Client: The target is ribonuclease P protein component 2 from Candidatus Woesearchaeota archaeon. The site spans helices, a strand and nearby loops.

Target sequence: MKAKKIIKPLIPSLLPRKRYIAFEILSEKQITDFKAINQAILASFNRFAGDYGAAQAQPIIVKNKWDPAVQKGIICINHKWTDHMKASLALVKEIKNKKVTIRSLIVSGMINKACKAM

Starting minibinder: GEEEEEEEEEEEEEEEEEEEEEEEMSKKIFLLALIELIELIEDAVKNNSSPIKIRYLMEDAREIIGILLSFAQ

Here is the predicted structure of the unmutated complex.
């Protein structure tokens, strides 16, 4: 038997749990421009999640973890939105007119664990 | 009383409706992603993309299908 349900107050900012997604960009020509990578990934996410999803998910591509030599990086995002981000990464087809494929490598609650998968 | 029972039933119905709407919206988002991924696979085949790129796109499609199947449980 269920206890009576109450309306949940939604205060997502109190203790938001974050996840770290390690990703890899596969392309024939290297793409070292972090700004272009950041714009492409966030645009893909915003197209799917809209303004509401972007506000809730708070996705951040972590600049100091971007490694242009191997084209791998880390995204920090609200834990409820990791699958949406993985789908958004899969849908990116080009960056600066260069064809790309972006792969998700690992999702972890600990940034150090995600960085080891890079 | 009778009025209290009606209020509790309305609150439960509203919570169930909200939960169904959130699940249905999530299904729609991932269905749209799957449709677009199929288009990307078709484009990759049409443009003679490498087999590795096509495989990765298909793996992504399988992952999205798995997410959609999780809503069936």
């Amino acid at each position: 038997m269920k206890a009576k349900k109450i309306i949940k107050p939604l205060i997502p900012s109190l203790l938001p749990r974050k996840r770290y997604i390690a990703f890899e960009i596969l392309s024939e020509k290297q793409i070292t421009d972090f700004k272009a990578i950041n714009q492409a990934i966030l645009a893909s996410f915003n197209r799917f999640a809209g303004d509401y999803g972007a506000a809730q998910a708070q996705p951040i591509i972590v600049k100091n973890k971007w490694d242009p030599a191997v084209q791998k990086g880390i995204i920090c995002i609200n834990h409820k939105w990791t699958d949406h981000m993985k789908a958004s990464l899969a849908l990116v087809k080009e960056i600066k007119n260069k064809k790309v494929t972006i792969r998700s490598l690992i999702v972890s609650g600990m940034i150090n664990k995600a960085c080891k998968a890079m | 009383g009778e009025e209290e029972e009606e209020e509790e039933e309305e609150e439960e119905e509203e919570e169930e409706e909200e939960e169904e709407e959130e699940e249905e919206m999530s299904k729609k988002i991932f269905l749209l992603a799957l449709i677009e991924l199929i288009e990307l696979i078709e484009d990759a085949v049409k443009n003679n993309s490498s087999p590795i790129k096509i495989r990765y796109l298909m793996e992504d499609a399988r992952e999205i299908i798995g997410i959609l199947l999780s809503f069936a449980q």

Consultant: All structures and outcomes here are computed, so statements about binding describe modelled interfaces that no experiment has checked. Each mutant is compared with the working design, meaning the best binder so far.

Client: Binder Glu63, on the second helix, forms a salt bridge with target Lys86. What does Glu63 to Lys do?

Consultant: It is predicted to diminish binding. The binder can no longer be placed reliably, probably because an attractive pair becomes two positive charges facing each other.

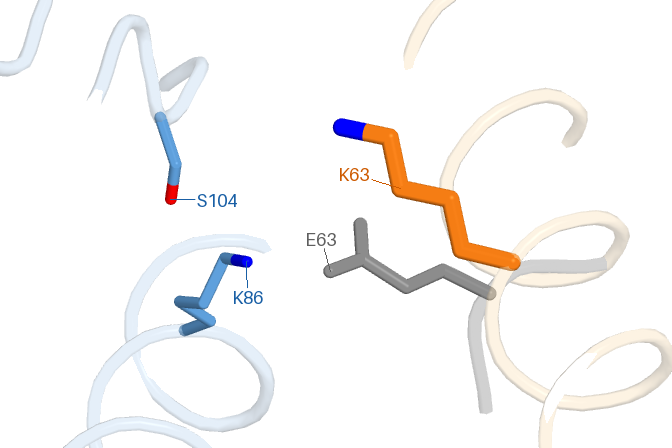
Glu63 to Lys laid onto the earlier pose near target Lys86 and Ser104, with the old side chain gray, the new one orange and target residues blue. Each close-up shows one of several predicted models, with close polar atoms joined by dashes; only those that persist from model to model count as bonds in the text.

Client: What about Glu11 to Asp, on the first helix, where the glutamate has no lasting target contact?

Consultant: The change is predicted to be harmless but brings no advantage. Aspartate finds no partner either, and Glu11 stays.

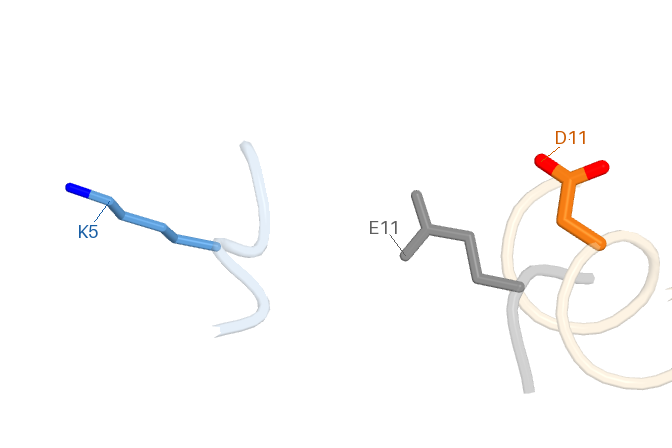
Glu11 to Asp, with target Lys5.

Client: Leu37, on the first helix, only grazes target Ala90 and Leu91. How does Leu37 to His fare?

Consultant: That is a predicted loss, and the pose becomes uncertain. A polar ring likely suits these nonpolar neighbours poorly, however light the original contact.

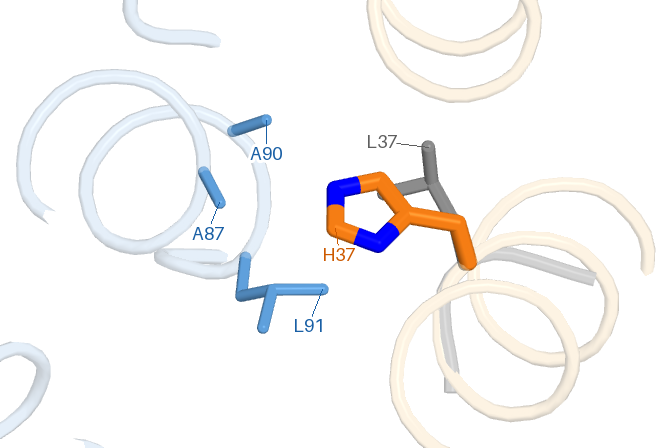
Leu37 to His laid onto the earlier pose, with target Ala87, Ala90 and Leu91.

Client: Asn47, late in the first helix, just reaches target Lys99. What follows from Asn47 to Glu?

Consultant: Predicted affinity increases. Glu47 forms a salt bridge with that loop lysine, and its added reach and charge plausibly explain the gain, although binder Ala33 loses contact with target Phe48. Glu47 joins the working design.

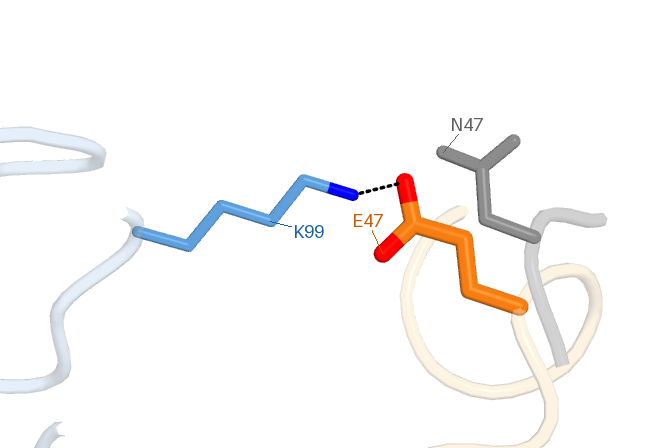
Asn47 to Glu, with target Lys99.

Client: Asp60, on the second helix, rests against target Ala90. And Asp60 to Glu?

Consultant: The predicted effect is negative, with no dependable pose. The charge is unchanged, so the longer side chain may put its carboxylate somewhere unfavorable.

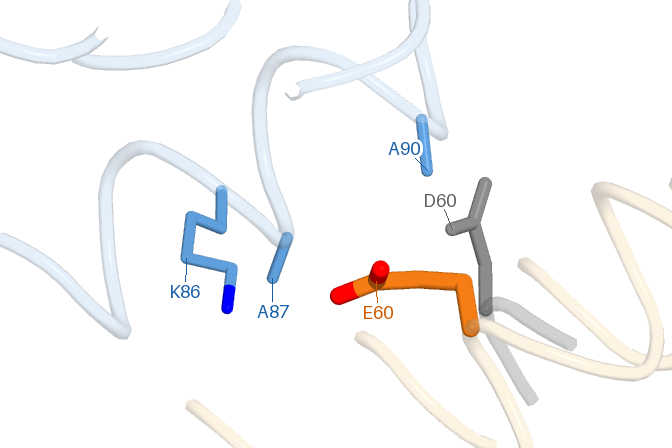
Asp60 to Glu, with target Lys86, Ala87 and Ala90.

Client: Binder Glu63 pairs with target Lys86 but also lies near the like-charged target Asp83. What about Glu63 to Leu?

Consultant: It is predicted to be harmful, and the binder's placement becomes unclear. Losing the salt bridge seems to outweigh any relief from repulsion.

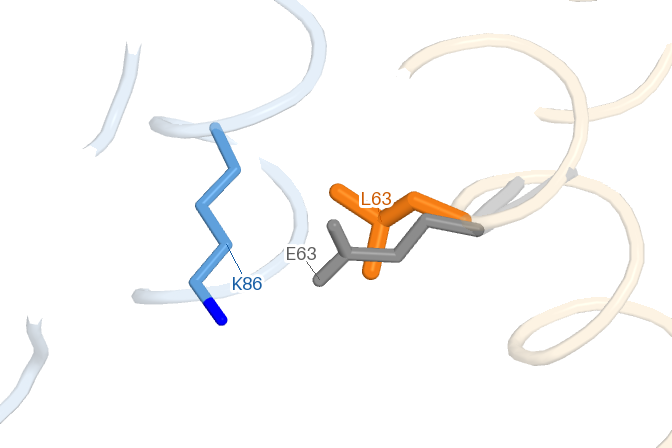
Glu63 to Leu, with target Lys86.

Client: Ser26, on the first helix, hydrogen bonds to target His84. What does Ser26 to Asp give?

Consultant: A predicted gain, so Asp26 is carried forward. The hydrogen bond has the same partner, and the contacts alone don't explain the difference. A charged acceptor may simply suit the histidine better.

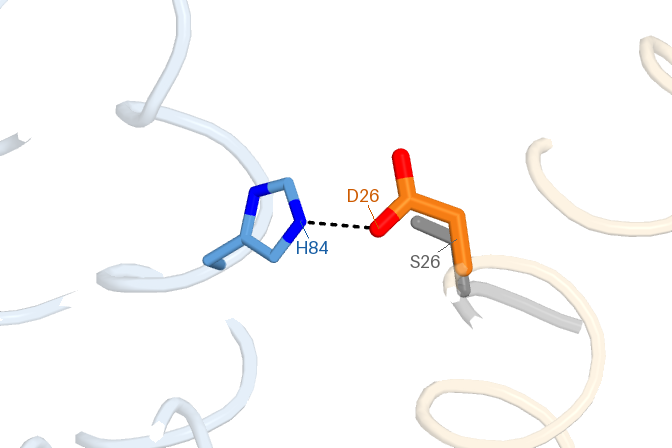
Ser26 to Asp, with target His84.

Client: Ala33, on the first helix, now lies against target Phe48 again. How does Ala33 to Met do?

Consultant: Predicted affinity decreases. Methionine reaches target Phe48, His84, Ala87 and Leu91, but the binder shifts, pulling its Ile29 off target Phe48 and its Phe30 off target Ala87. Making room for the bulk apparently costs more than it returns, and Ala33 stays.

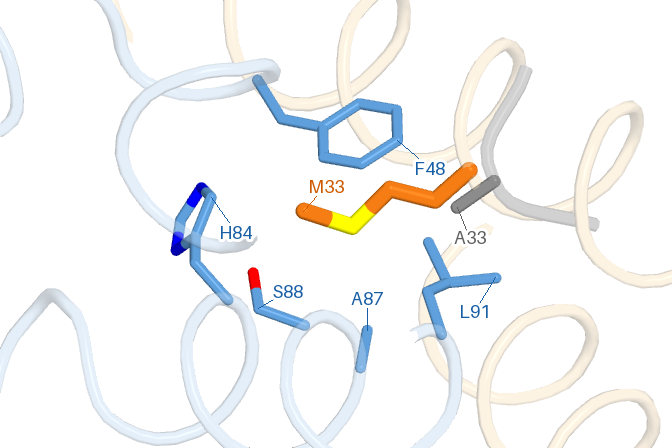
Ala33 to Met, with target Phe48, His84, Ala87, Ser88 and Leu91.

Client: Glu42, on the first helix, has no regular partner on the target. What about Glu42 to Lys?

Consultant: The predicted effect is neutral. Lysine also stays out of the interface, which probably explains why reversing the charge matters so little. The change isn't kept.

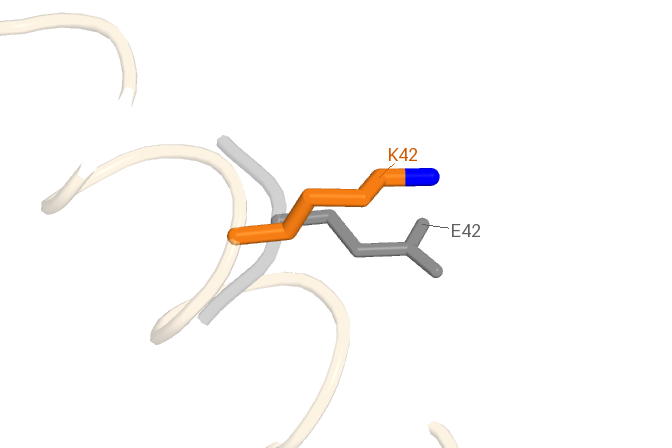
Glu42 to Lys, with no target residue close enough to draw.

Client: Ile64, on the second helix, brushes target Ala87. What happens with Ile64 to Trp?

Consultant: There is a large predicted loss, and no reliable pose emerges. The indole is probably too big for this spot, since a light contact need not mean spare room.

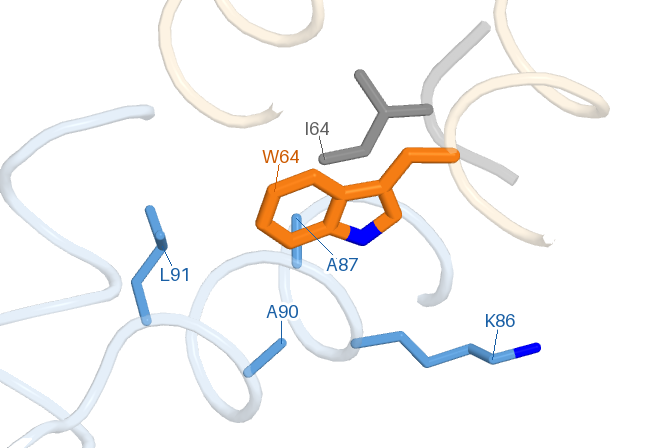
Ile64 to Trp, with target Lys86, Ala87, Ala90 and Leu91.

Client: Tyr56, on the same helix, sits against target Leu26 and Arg103. And Tyr56 to Lys?

Consultant: Predicted affinity decreases sharply, leaving the binding mode unresolved. An aromatic ring can lie along both leucine and arginine, whereas lysine gives up that broad surface and likely repels the arginine.

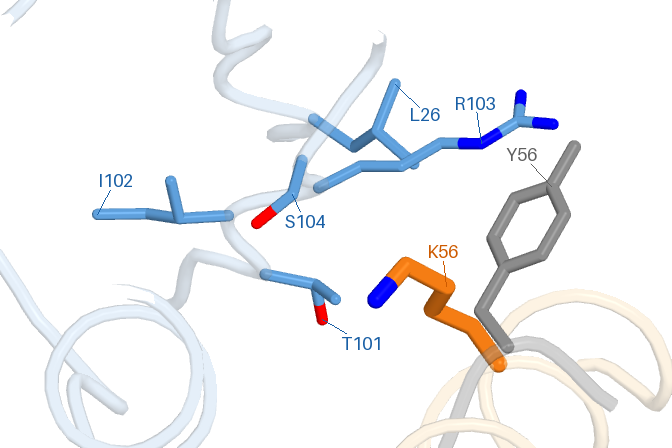
Tyr56 to Lys, with target Leu26, Thr101, Ile102, Arg103 and Ser104.

Client: One mutant combines Met25 to Arg on the first helix with Met58 to Thr on the second. Neither methionine keeps contact with the target. What is the result?

Consultant: The pair is predicted to boost binding, and both enter the working design. Arg25 lies against target Tyr52, while Thr58 has no stable partner. A cation meeting an aromatic ring is a plausible reason, but this mutant cannot separate the two changes.

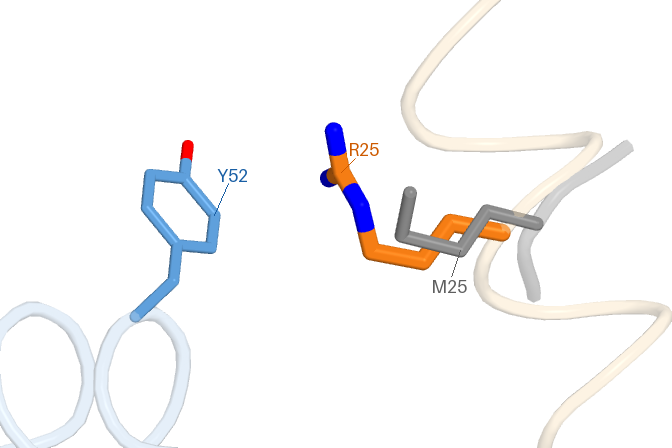
Met25 to Arg, with target Tyr52.

Client: Binder Glu63 still bridges to target Lys86, close to target Asp83. How does Glu63 to Leu fare in this background?

Consultant: Again it is a predicted loss. This time leucine does settle against Lys86, but nonpolar contact appears to be a poor substitute for the charge pair.

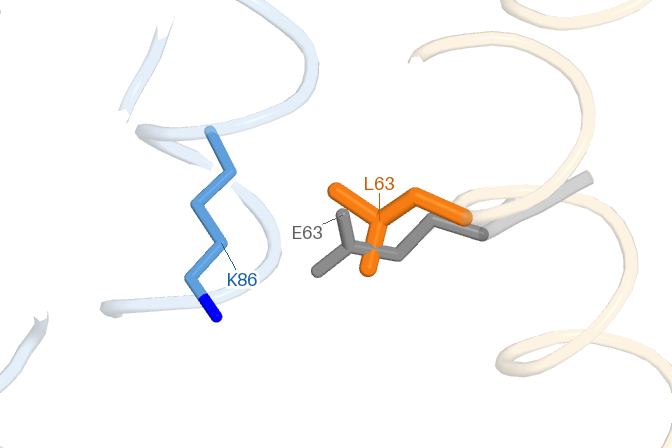
Glu63 to Leu, with target Lys86.

Client: Binder Ala33 now only skims target Phe48 and Leu91. What does Ala33 to Met do here?

Consultant: Here it is predicted to be helpful, and Met33 is kept. It meets target Phe48, His84, Ala87 and Leu91 as before. Binder Ile29 again leaves target Phe48, but binder Ile64 gains contact with target Ala87, and the earlier shift doesn't recur. The changes at binder positions 25 and 58 may steady a pose that accommodates methionine, so a rejected change can deserve another look.

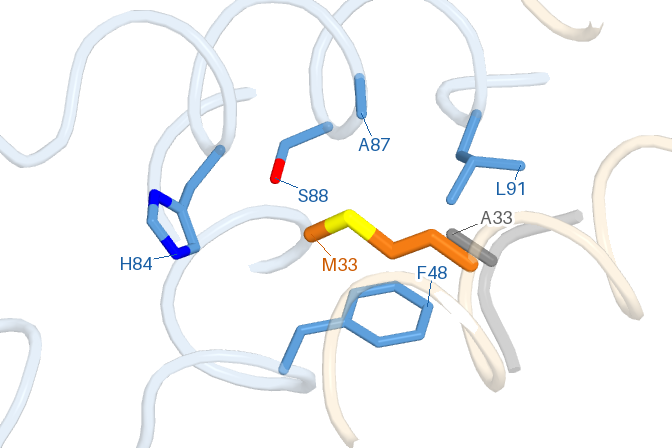
Ala33 to Met, with target Phe48, His84, Ala87, Ser88 and Leu91.

Client: Binder Arg25 leans on target Tyr52. What about Arg25 to Ile?

Consultant: That is predicted to diminish binding. Isoleucine holds no contact with the target. With Thr58 still present, this supports a contribution from the arginine itself.

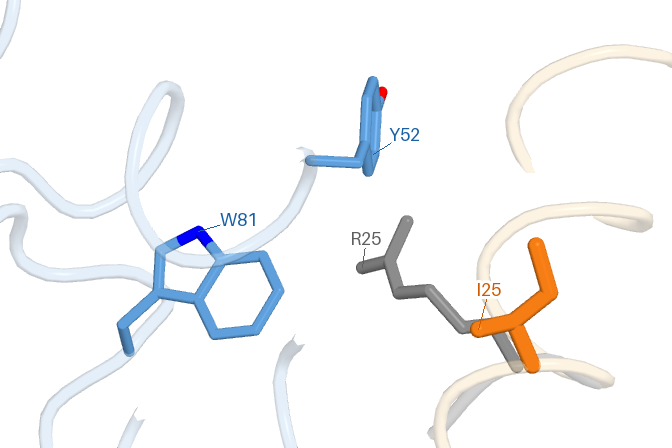
Arg25 to Ile, with target Tyr52 and Trp81.

Client: Glu3, at the start of the first helix, makes no persistent target contact. And Glu3 to Gly?

Consultant: Predicted affinity is about the same. Glycine makes none either, and its flexibility probably matters little so near the chain's end. Glu3 remains.

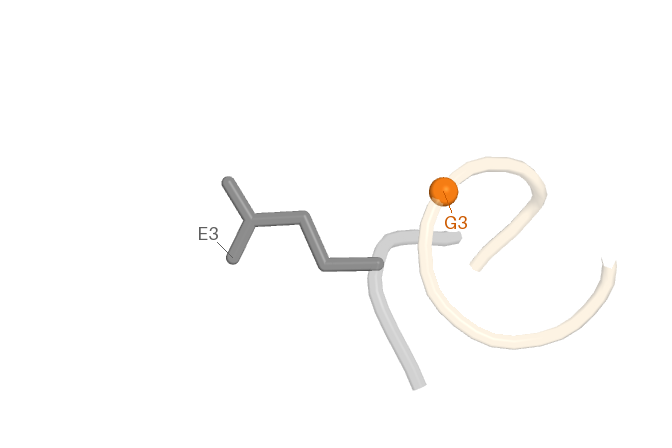
Glu3 to Gly, with no target residue close enough to draw.

Client: Binder Met33 sits among target Phe48, His84, Ala87 and Leu91. What comes of Met33 to Gln?

Consultant: The predicted effect is negative. The binder takes a different pose, with Gln33 against target Lys18 and hydrogen bonded to target Tyr20. Glutamine is similar in length, so its polar amide is the likely mismatch with the original, mostly nonpolar patch.

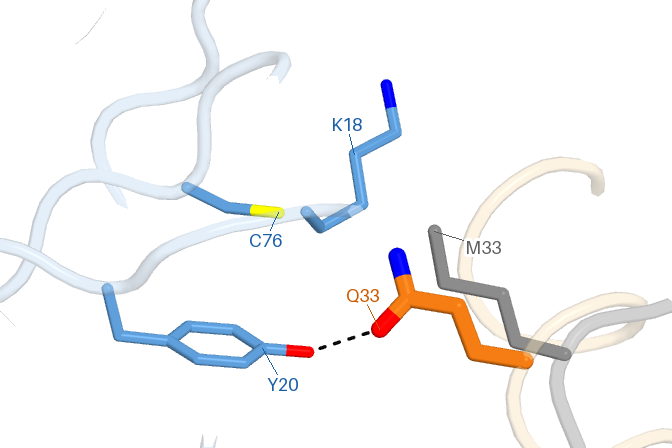
Met33 to Gln, with the old binder laid onto the new pose near target Lys18, Tyr20 and Cys76.

Client: Binder Asp60 still touches target Ala90. How does Asp60 to Met turn out?

Consultant: It brings a predicted gain and joins the working design. Met60 lies against target Lys86 and Ala87, where a flexible nonpolar chain probably fits better than a carboxylate. Elsewhere, binder Glu15 gains a salt bridge to target Lys8, binder Arg25 hydrogen bonds to target Tyr52, and binder Ile29 returns to target Phe48. The binder's Tyr56 and Ile64 lose target Leu26 and Ala87 respectively, so the effect may not be purely local.

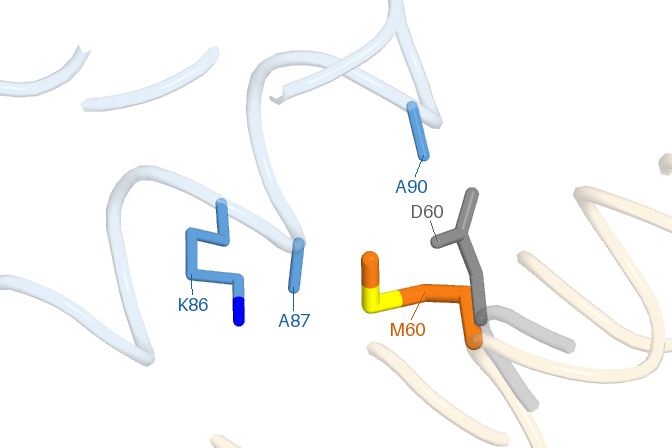
Asp60 to Met, with target Lys86, Ala87 and Ala90.

Client: With Met60 in place, binder Met33 still contacts target Phe48, His84, Ala87 and Leu91. What about Met33 to Ala?

Consultant: The reversal is predicted to be harmful. Alanine only grazes target Phe48, Ala87 and Leu91. Binder Met60 picks up target Ala90, but the salt bridge to target Lys8 and the hydrogen bond to target Tyr52 disappear, and binder Ile29 loses target Trp81. Methionine seems both to fill the patch and to help seat the first helix.

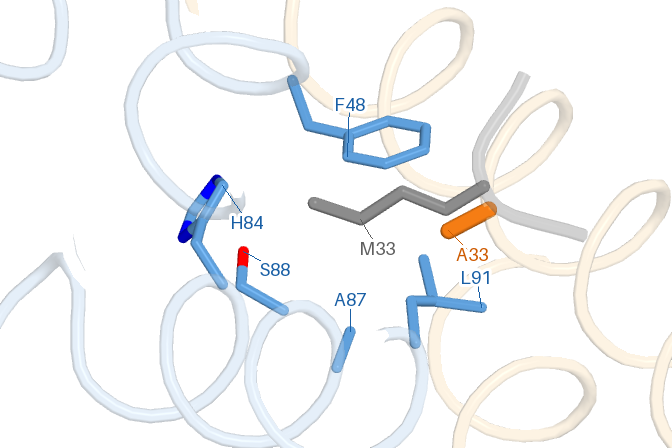
Met33 to Ala, with target Phe48, His84, Ala87, Ser88 and Leu91.

Client: Which design is best overall?

Consultant: The one carrying Met25 to Arg, Ser26 to Asp, Ala33 to Met, Asn47 to Glu, Met58 to Thr and Asp60 to Met. It shows a large predicted gain over the start, with a confidently modelled interface.

Final sequence: GEEEEEEEEEEEEEEEEEEEEEEERDKKIFLLMLIELIELIEDAVKENSSPIKIRYLTEMAREIIGILLSFAQ

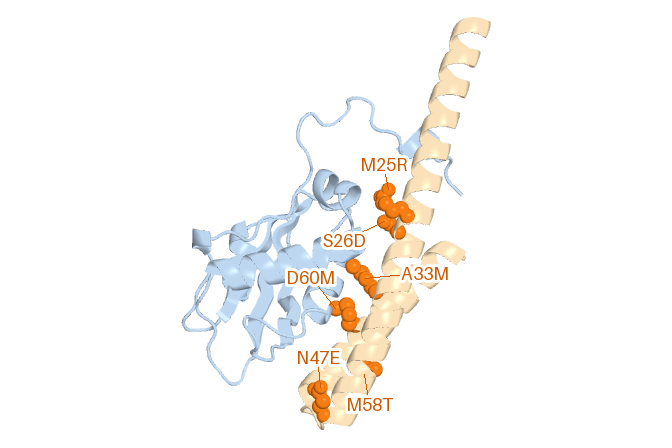
The whole final complex, with the target pale blue, the binder pale orange and side chains that differ from the start as orange spheres.

Client: What does this target want from a binder?

Consultant: The predictions favor a nonpolar center over target Phe48, Ala87, Ala90 and Leu91. On the binder, that means leucine at 37, methionine at 60 and, once the surrounding design accommodates it, methionine at 33. Binder Ile29, Phe30, Leu32, Leu40, Leu57 and Ile67 add contacts, and binder Glu36 pairs with target Arg47, though no mutant probes these.

Around that center, the predictions favor binder Tyr56 against target Arg103, Arg25 against target Tyr52, Asp26 at target His84, and glutamates at 47 and 63 for target Lys99 and Lys86. Binder positions 3, 11 and 42 appear indifferent to the changes tried.

They disfavor histidine at binder position 37, glutamine at 33, a longer acid at 60, isoleucine at 25 and removal of the acid at 63. The largest predicted losses come from bulky tryptophan at 64 and from lysine in place of the aromatic ring at 56.